# Side-chain replacements in a minibinder against ADP-ribosylation factor 6

The starting design was a helical minibinder of 91 residues, modelled with its first helix lying across ADP-ribosylation factor 6, a small GTPase involved in membrane traffic.

Target sequence: MGKMISKIFGGKEMRILMLGLDASGKTTILYKLKLNGHSITTIPTVGFNVETISFKKFRMSVWDVGGQDKIRPLWRHYFTGTQGLIFVVDCADHDRINEARQEFHKIVNDREMVDAIILVFANKQDLPNAIKPHDLQERLGLTRLQNRIWYVQPCCAASGDGLLEGLTWLTSNYKQAMKEASNH

Starting design: GLSPAERKREQAKKDLEYFMKVGTQVVAHLIVEEHKDKPGKSKYTEKEIVALVNRKGAELLKEPLAAGDYSIEEGDKQVDRLKAIVRKELQ

A model of the two together, with the target as the first chain:
Amino acid sequence: MGKMISKIFGGKEMRILMLGLDASGKTTILYKLKLNGHSITTIPTVGFNVETISFKKFRMSVWDVGGQDKIRPLWRHYFTGTQGLIFVVDCADHDRINEARQEFHKIVNDREMVDAIILVFANKQDLPNAIKPHDLQERLGLTRLQNRIWYVQPCCAASGDGLLEGLTWLTSNYKQAMKEASNH
Amino acid sequence: GLSPAERKREQAKKDLEYFMKVGTQVVAHLIVEEHKDKPGKSKYTEKEIVALVNRKGAELLKEPLAAGDYSIEEGDKQVDRLKAIVRKELQ
Repeated sequence: MGKMISKIFGGKEMRILMLGLDASGKTTILYKLKLNGHSITTIPTVGFNVETISFKKFRMSVWDVGGQDKIRPLWRHYFTGTQGLIFVVDCADHDRINEARQEFHKIVNDREMVDAIILVFANKQDLPNAIKPHDLQERLGLTRLQNRIWYVQPCCAASGDGLLEGLTWLTSNYKQAMKEASNH
Repeated sequence: GLSPAERKREQAKKDLEYFMKVGTQVVAHLIVEEHKDKPGKSKYTEKEIVALVNRKGAELLKEPLAAGDYSIEEGDKQVDRLKAIVRKELQ
């Protein structure tokens, strides 16, 4: 896992956010990808717990979204310069899918996020009642985004299934977007 | 007790104080994240810390100052708090 992550992120430096509701699986994804040992966070934040991972050619900031409307404008400090968004959804938690949709759109519609490439991890696909990736596209409102690059990757963070595939999609599309931007 | 208008005003003060406390931590975290333990860089001088802090502190304070929610003196105190946090980590 760790050697494959190095190959995936071996190119140009990339700034990533990994966001999602609490208990969506973000911490499990970090453990499975062997990224939890690469935290560079030295100042705790009150109100939202940001963990920053620095590994090889990428930097990733991670926090739970939801329930923090009063400090949400401060998130923009992390949005600036972000090239990729990983949004993690617990697809078995039907009661909170609308909350996840609302938080997702507040993030992707921020002016500092308009150029970010969007990966959605449709997590917990091992569970029989999990919302399937095609249905999640509609439930999350992805199909209504215009001029945005997005993909829904089915995954099971606990087993690691789908994680490398999603990250490969993210980095490949970022590298291609950088080639096209440099040709303008 | 407090009237409804007075309760709303007191809550707005608390919300702003919380917002600025978290914002100072966010800005400090970003400054330290970008600069701590860089290869080939020793500890930062006071002049270098002031330069880093002034740019990010101005970004944090822009809206509170423009809205009249912070006086210049309150803004200066907030910059001093940010500077103290960053100094502890980079000196």

Along that helix, the binder's Y18, F19, V22, V26 and L30 covered a largely hydrophobic patch formed by the target's V46, F48, I71, P73, L74, H77 and Y78. Polar contacts bordered it: binder D15 paired with target K70, binder Q25 with the backbone of target V46, and binder H29 and E33 with target T52. From the third helix, binder E89 reached target I43.

All structures and effects on binding described here came from computation, not from experiment. Each trial made one replacement in the working design, meaning the best design up to that point.

## 1. V22Q

The predicted effect of V22Q was negative. The binder's valine had nestled among the target's V46, F48, I71 and L74, whereas the glutamine variant could not be placed reliably on the target. A longer side chain ending in a polar amide probably suited this greasy site poorly, and valine stayed.

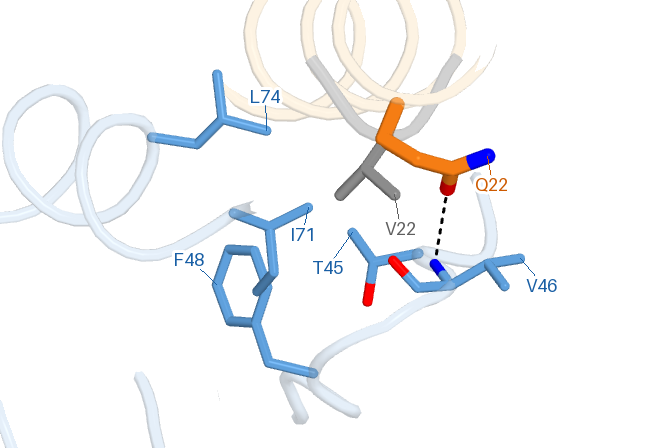
V22Q is shown with the old side chain in gray, the new one in orange, and target residues T45, V46, F48, I71 and L74 in blue. Here and below, any dashes link polar atoms that lie close in one sampled model; the description keeps to bonds found in a majority of the models.

## 2. Q11Y

Q11Y had a strongly negative predicted effect and was dropped. The binder's glutamine had only grazed target K70, yet with tyrosine no dependable model of the complex emerged. A bulky ring may have been hard to fit at this edge, but so slight a contact did not explain the size of the setback.

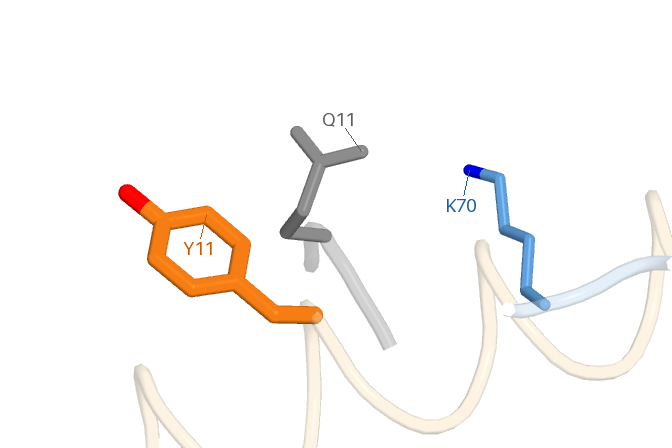
Q11Y is shown beside target K70.

## 3. D15S

For D15S, the predicted effect was negative. The binder's aspartate had rested against target K70 and formed a salt bridge with it, and the serine variant's position on the target was uncertain. Serine is shorter and uncharged, so loss of the charge pair was the likely cause. The working design kept D15.

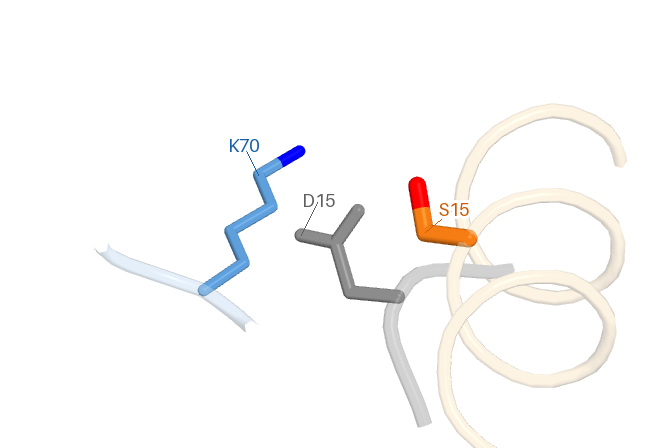
D15S is shown with target K70.

## 4. A28V

A28V came out negative in the prediction. The binder's alanine had brushed target I43, but the larger valine made no lasting contact. Elsewhere, binder Q25 and H29 gained contact with target I43 while binder V32 lost it. Binder V22 also parted from target V46, and binder E33 exchanged its contact with target I40 for a salt bridge to target R59. The extra bulk seemed to shift the helix without improving its fit, and alanine was retained.

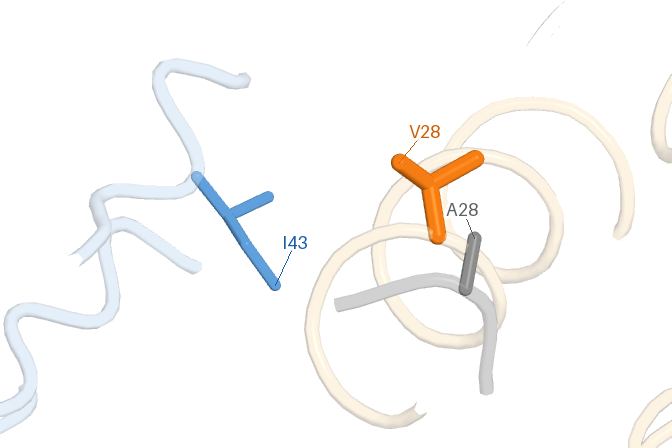
A28V is shown near target I43.

## 5. Y18L

The predicted effect of Y18L was essentially neutral. Leucine lay against target I71 as tyrosine had, although binder E33 lost touch with target I40. This suggested that hydrophobic surface mattered more here than the ring or its hydroxyl. With no clear gain, the working design kept Y18.

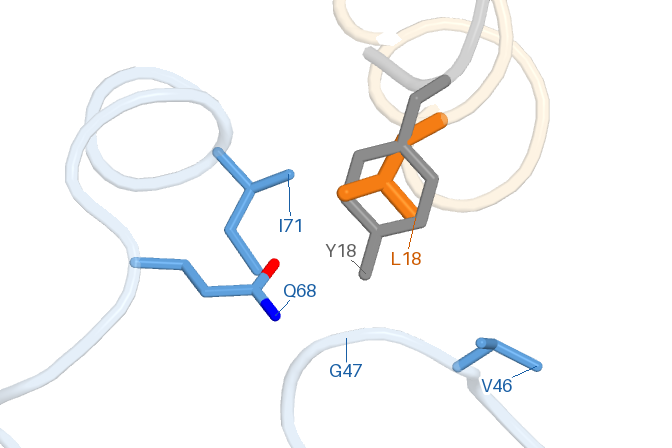
Y18L is shown with target V46, G47, Q68 and I71.

## 6. V26T

V26T had a positive predicted effect and entered the working design. Valine had contacted the target's F48, H77 and Y78, of which threonine kept only Y78. Meanwhile, binder Q25 gained a hydrogen bond to the backbone of target P44, binder H29 met target I43, and binder E33 lost contact with target I40.

Threonine has nearly the shape of valine, with a hydroxyl in place of one methyl group. It may have let the helix settle a little differently, which would put the benefit in neighbouring contacts.

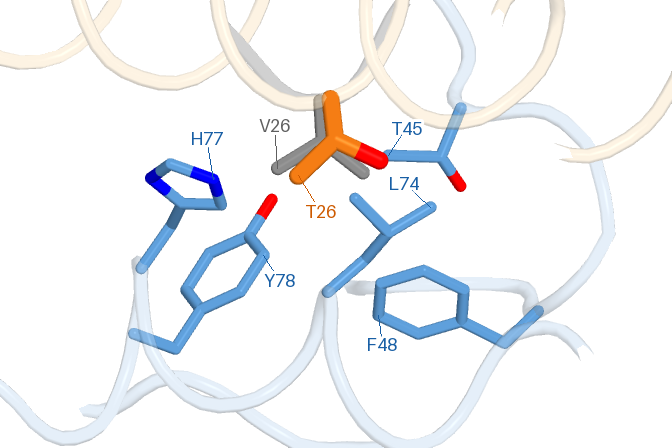
V26T is shown among target T45, F48, L74, H77 and Y78.

## 7. F19N

With F19N, the predicted effect was strongly negative. In the working design, the binder's phenylalanine had covered target P73 and L74, and asparagine gave no trustworthy bound arrangement. A small polar amide presumably could not replace a broad ring on these nonpolar side chains. The replacement was discarded.

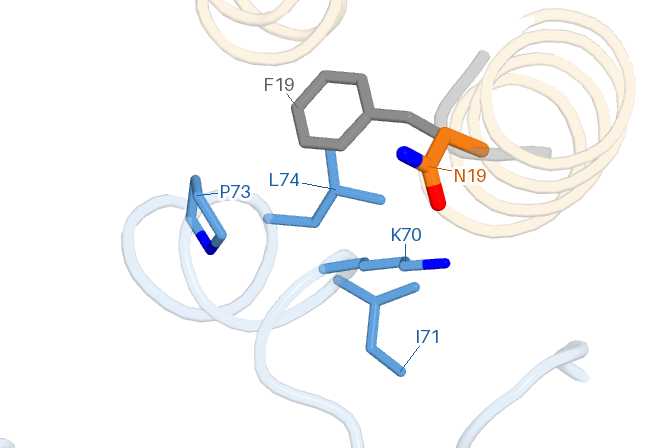
F19N is shown with target K70, I71, P73 and L74.

## 8. E89D

E89D produced a large negative predicted effect, so glutamate stayed. Binder E89 had leaned on target I43, while the aspartate variant had no well-defined placement. Aspartate keeps the charge but is one methylene shorter, so lost reach or a weaker tendency to form helix may have mattered. The contact alone hardly accounted for so large a change.

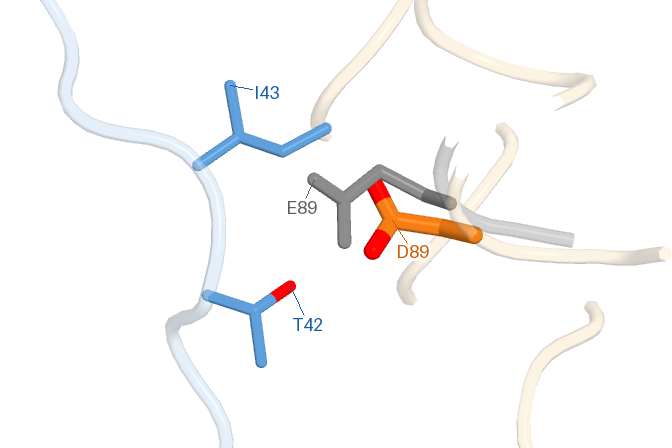
E89D is shown beside target T42 and I43.

## 9. L60R

The prediction for L60R was sharply negative. This leucine, in the binder's second helix, had made only glancing contact with target L74 and H77, and the arginine variant could not be positioned with confidence. A long, charged side chain may have disturbed the binder's own packing or the edge of the hydrophobic interface. Leucine was kept.

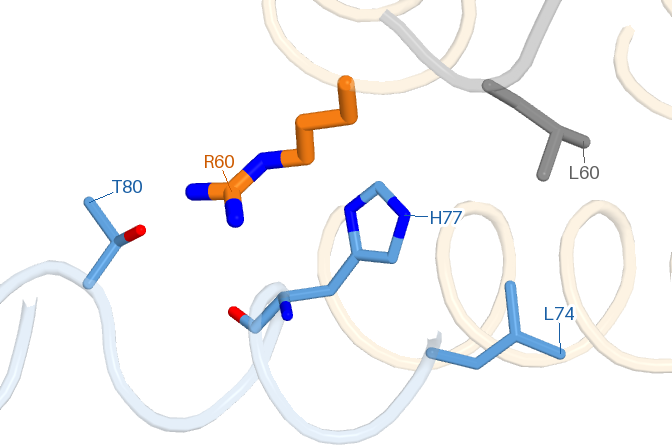
L60R is shown with target L74, H77 and T80, the variant superimposed on the earlier design's pose.

## 10. Q25V

Q25V was strongly negative in its predicted effect and was set aside. The binder's glutamine had hydrogen-bonded to the backbone of target P44 and lain along target T45 and V46. With valine, the arrangement of the complex was unresolved. Valine's side chain cannot make that bond, reaches less far and is less suited to a helix, any of which could have contributed.

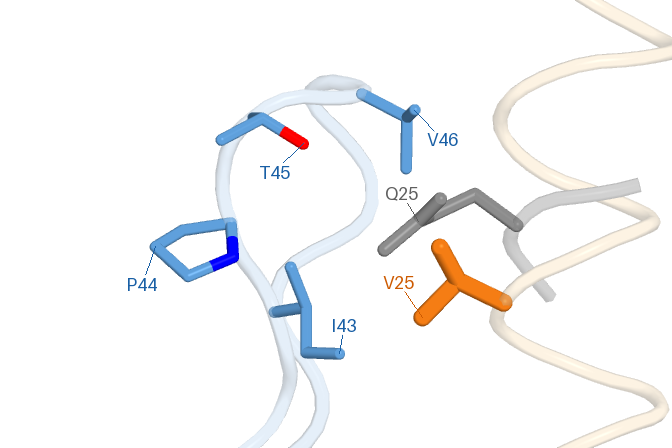
Q25V is shown with target I43, P44, T45 and V46.

## 11. F19K

F19K carried a large negative predicted effect and was not adopted. It removed the ring that had rested on target P73 and L74, and no reliable complex was obtained. Lysine's flexible chain was probably a poor substitute for a flat hydrophobic face, and its positive charge may have been unwelcome near target K70.

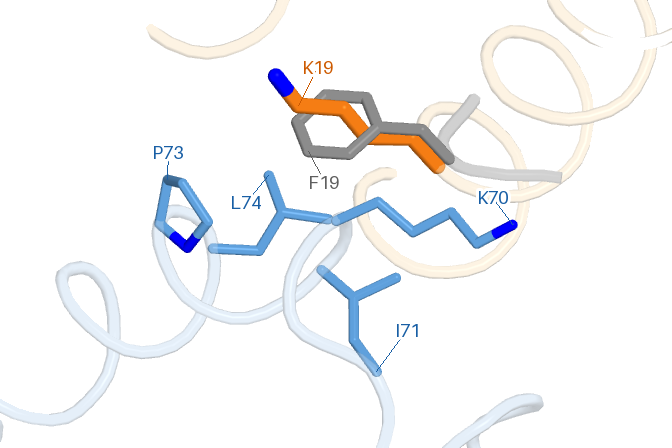
F19K is shown among target K70, I71, P73 and L74.

## 12. F19Y

The predicted effect of F19Y was positive, and it joined V26T in the working design. Tyrosine preserved the contacts with target P73 and L74 and also reached target I71, while binder H29 gained contact with target T42. Taken with the asparagine and lysine results, this pointed to a preference for an aromatic ring at binder position 19. A polar group seemed acceptable when the ring remained.

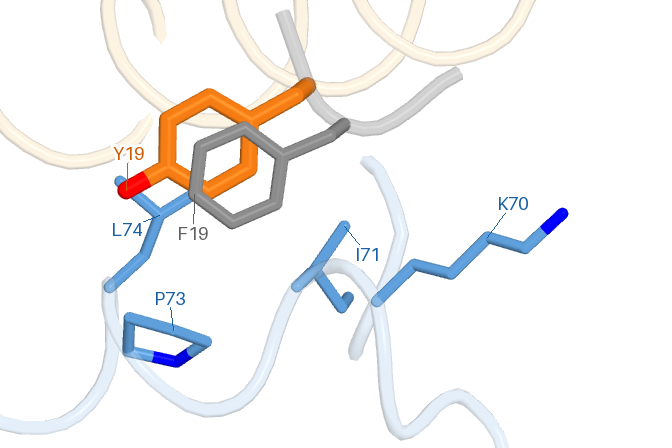
F19Y is shown with target K70, I71, P73 and L74.

## 13. T26Y

For T26Y, the predicted effect was heavily negative. The binder's threonine had sat against target Y78, and the tyrosine variant found no convincing placement. Since both valine and threonine had been accommodated, the likeliest reading was that this site lacked room for a large ring. T26 remained.

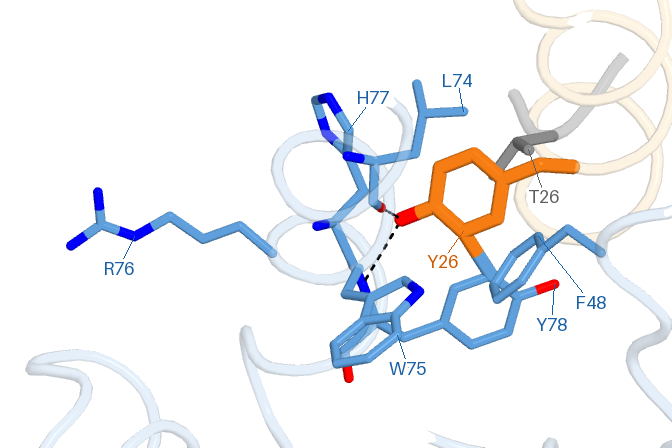
T26Y is shown with target F48, L74, W75, R76, H77 and Y78.

## 14. A5E

A5E left the prediction about unchanged. Neither alanine nor glutamate made a persistent contact with the target from this spot near the binder's N terminus, consistent with a neutral result. Binder V32 picked up contact with target I43, but that brought no clear benefit, and the replacement was not carried forward.

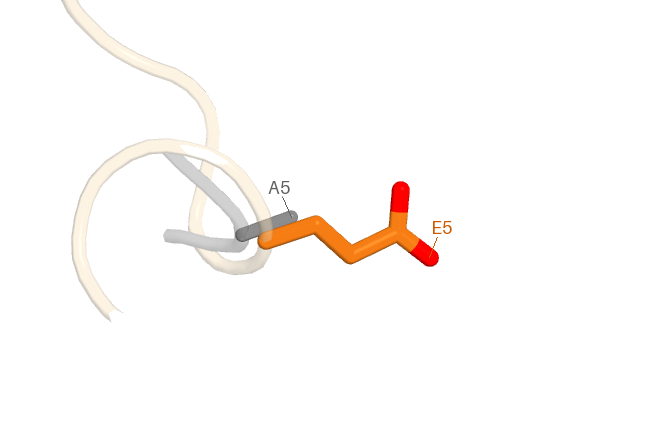
A5E is shown with no target residue near enough to draw.

## 15. I85E

I85E gave a positive predicted effect and was added to the working design. The isoleucine, in the binder's third helix, had only skimmed target I43, and glutamate held no stable contact with the target.

The interface changed along the first helix instead. Binder V32 met target I43, binder K36 hydrogen-bonded to the backbone of target I40, and binder D37 formed a salt bridge with target R59. Binder Q25 gave up its contacts with target P44, T45 and V46. The benefit therefore appeared indirect, perhaps arising from a shift that engaged the far end of that helix.

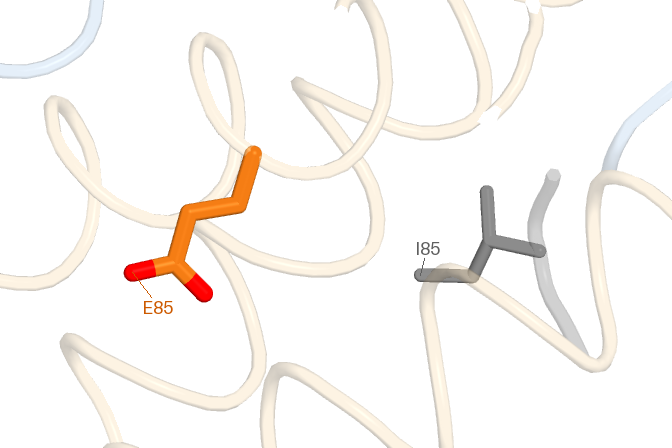
I85E is shown with the old binder superimposed on the new pose and no target residue near enough to draw.

## 16. Y18Q

The predicted effect of Y18Q was strongly negative, and tyrosine stayed. Glutamine did not maintain tyrosine's contact with target I71, and binder V32 lost its contact with target I43. Because leucine had been tolerated here in an earlier working design, the position seemed to need a hydrophobic side chain, though not necessarily an aromatic one.

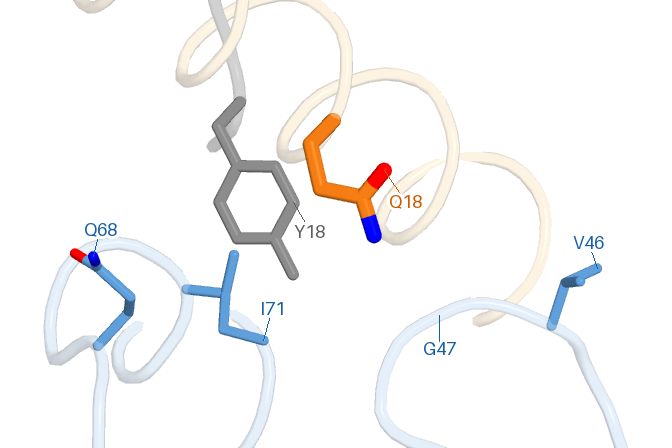
Y18Q is shown with target V46, G47, Q68 and I71.

## The final design

The best design overall combined F19Y+V26T+I85E, and its predicted effect relative to the start was strongly positive.

Final sequence: GLSPAERKREQAKKDLEYYMKVGTQTVAHLIVEEHKDKPGKSKYTEKEIVALVNRKGAELLKEPLAAGDYSIEEGDKQVDRLKAEVRKELQ

Its interface was modelled with confidence and still centred on the first helix. The other helices lent support: binder E46 hydrogen-bonded to target T42, binder V50 touched target I43, binder V79 lay against target L74 and H77, and binder K83 hydrogen-bonded to target H77.

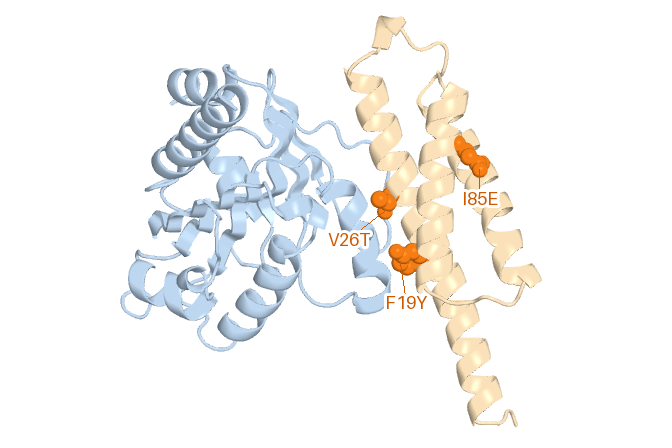
The whole final complex is shown with the target in pale blue, the binder in pale orange, and the side chains changed by F19Y+V26T+I85E as orange spheres.

## What this target wants from a binder

The predictions favored a helix whose side chains matched the target's hydrophobic patch in both size and character. On the binder, that meant tyrosine or leucine at 18 against target I71, and an aromatic ring at 19, preferably tyrosine, over target P73 and L74. It also meant a compact nonpolar residue at 22 among target V46, F48, I71 and L74, and a small residue at 26, preferably threonine, beside target Y78. Binder H29 and L30 also met target Y78, though neither was varied.

Around that patch, the predictions favored an acidic residue at binder position 15 facing target K70. They also favored glutamate at binder position 85, which came with polar links from binder K36 and D37 to target I40 and R59. The binder's A28, L60, Q25 and E89 were each preferred to the one alternative tried, although the last two were not part of the final interface.

The predictions argued against trading hydrophobic contacts at binder positions 18, 19 and 22 for amides, placing a positive charge at 19 or 60, and adding bulk at 11, 26 or 28.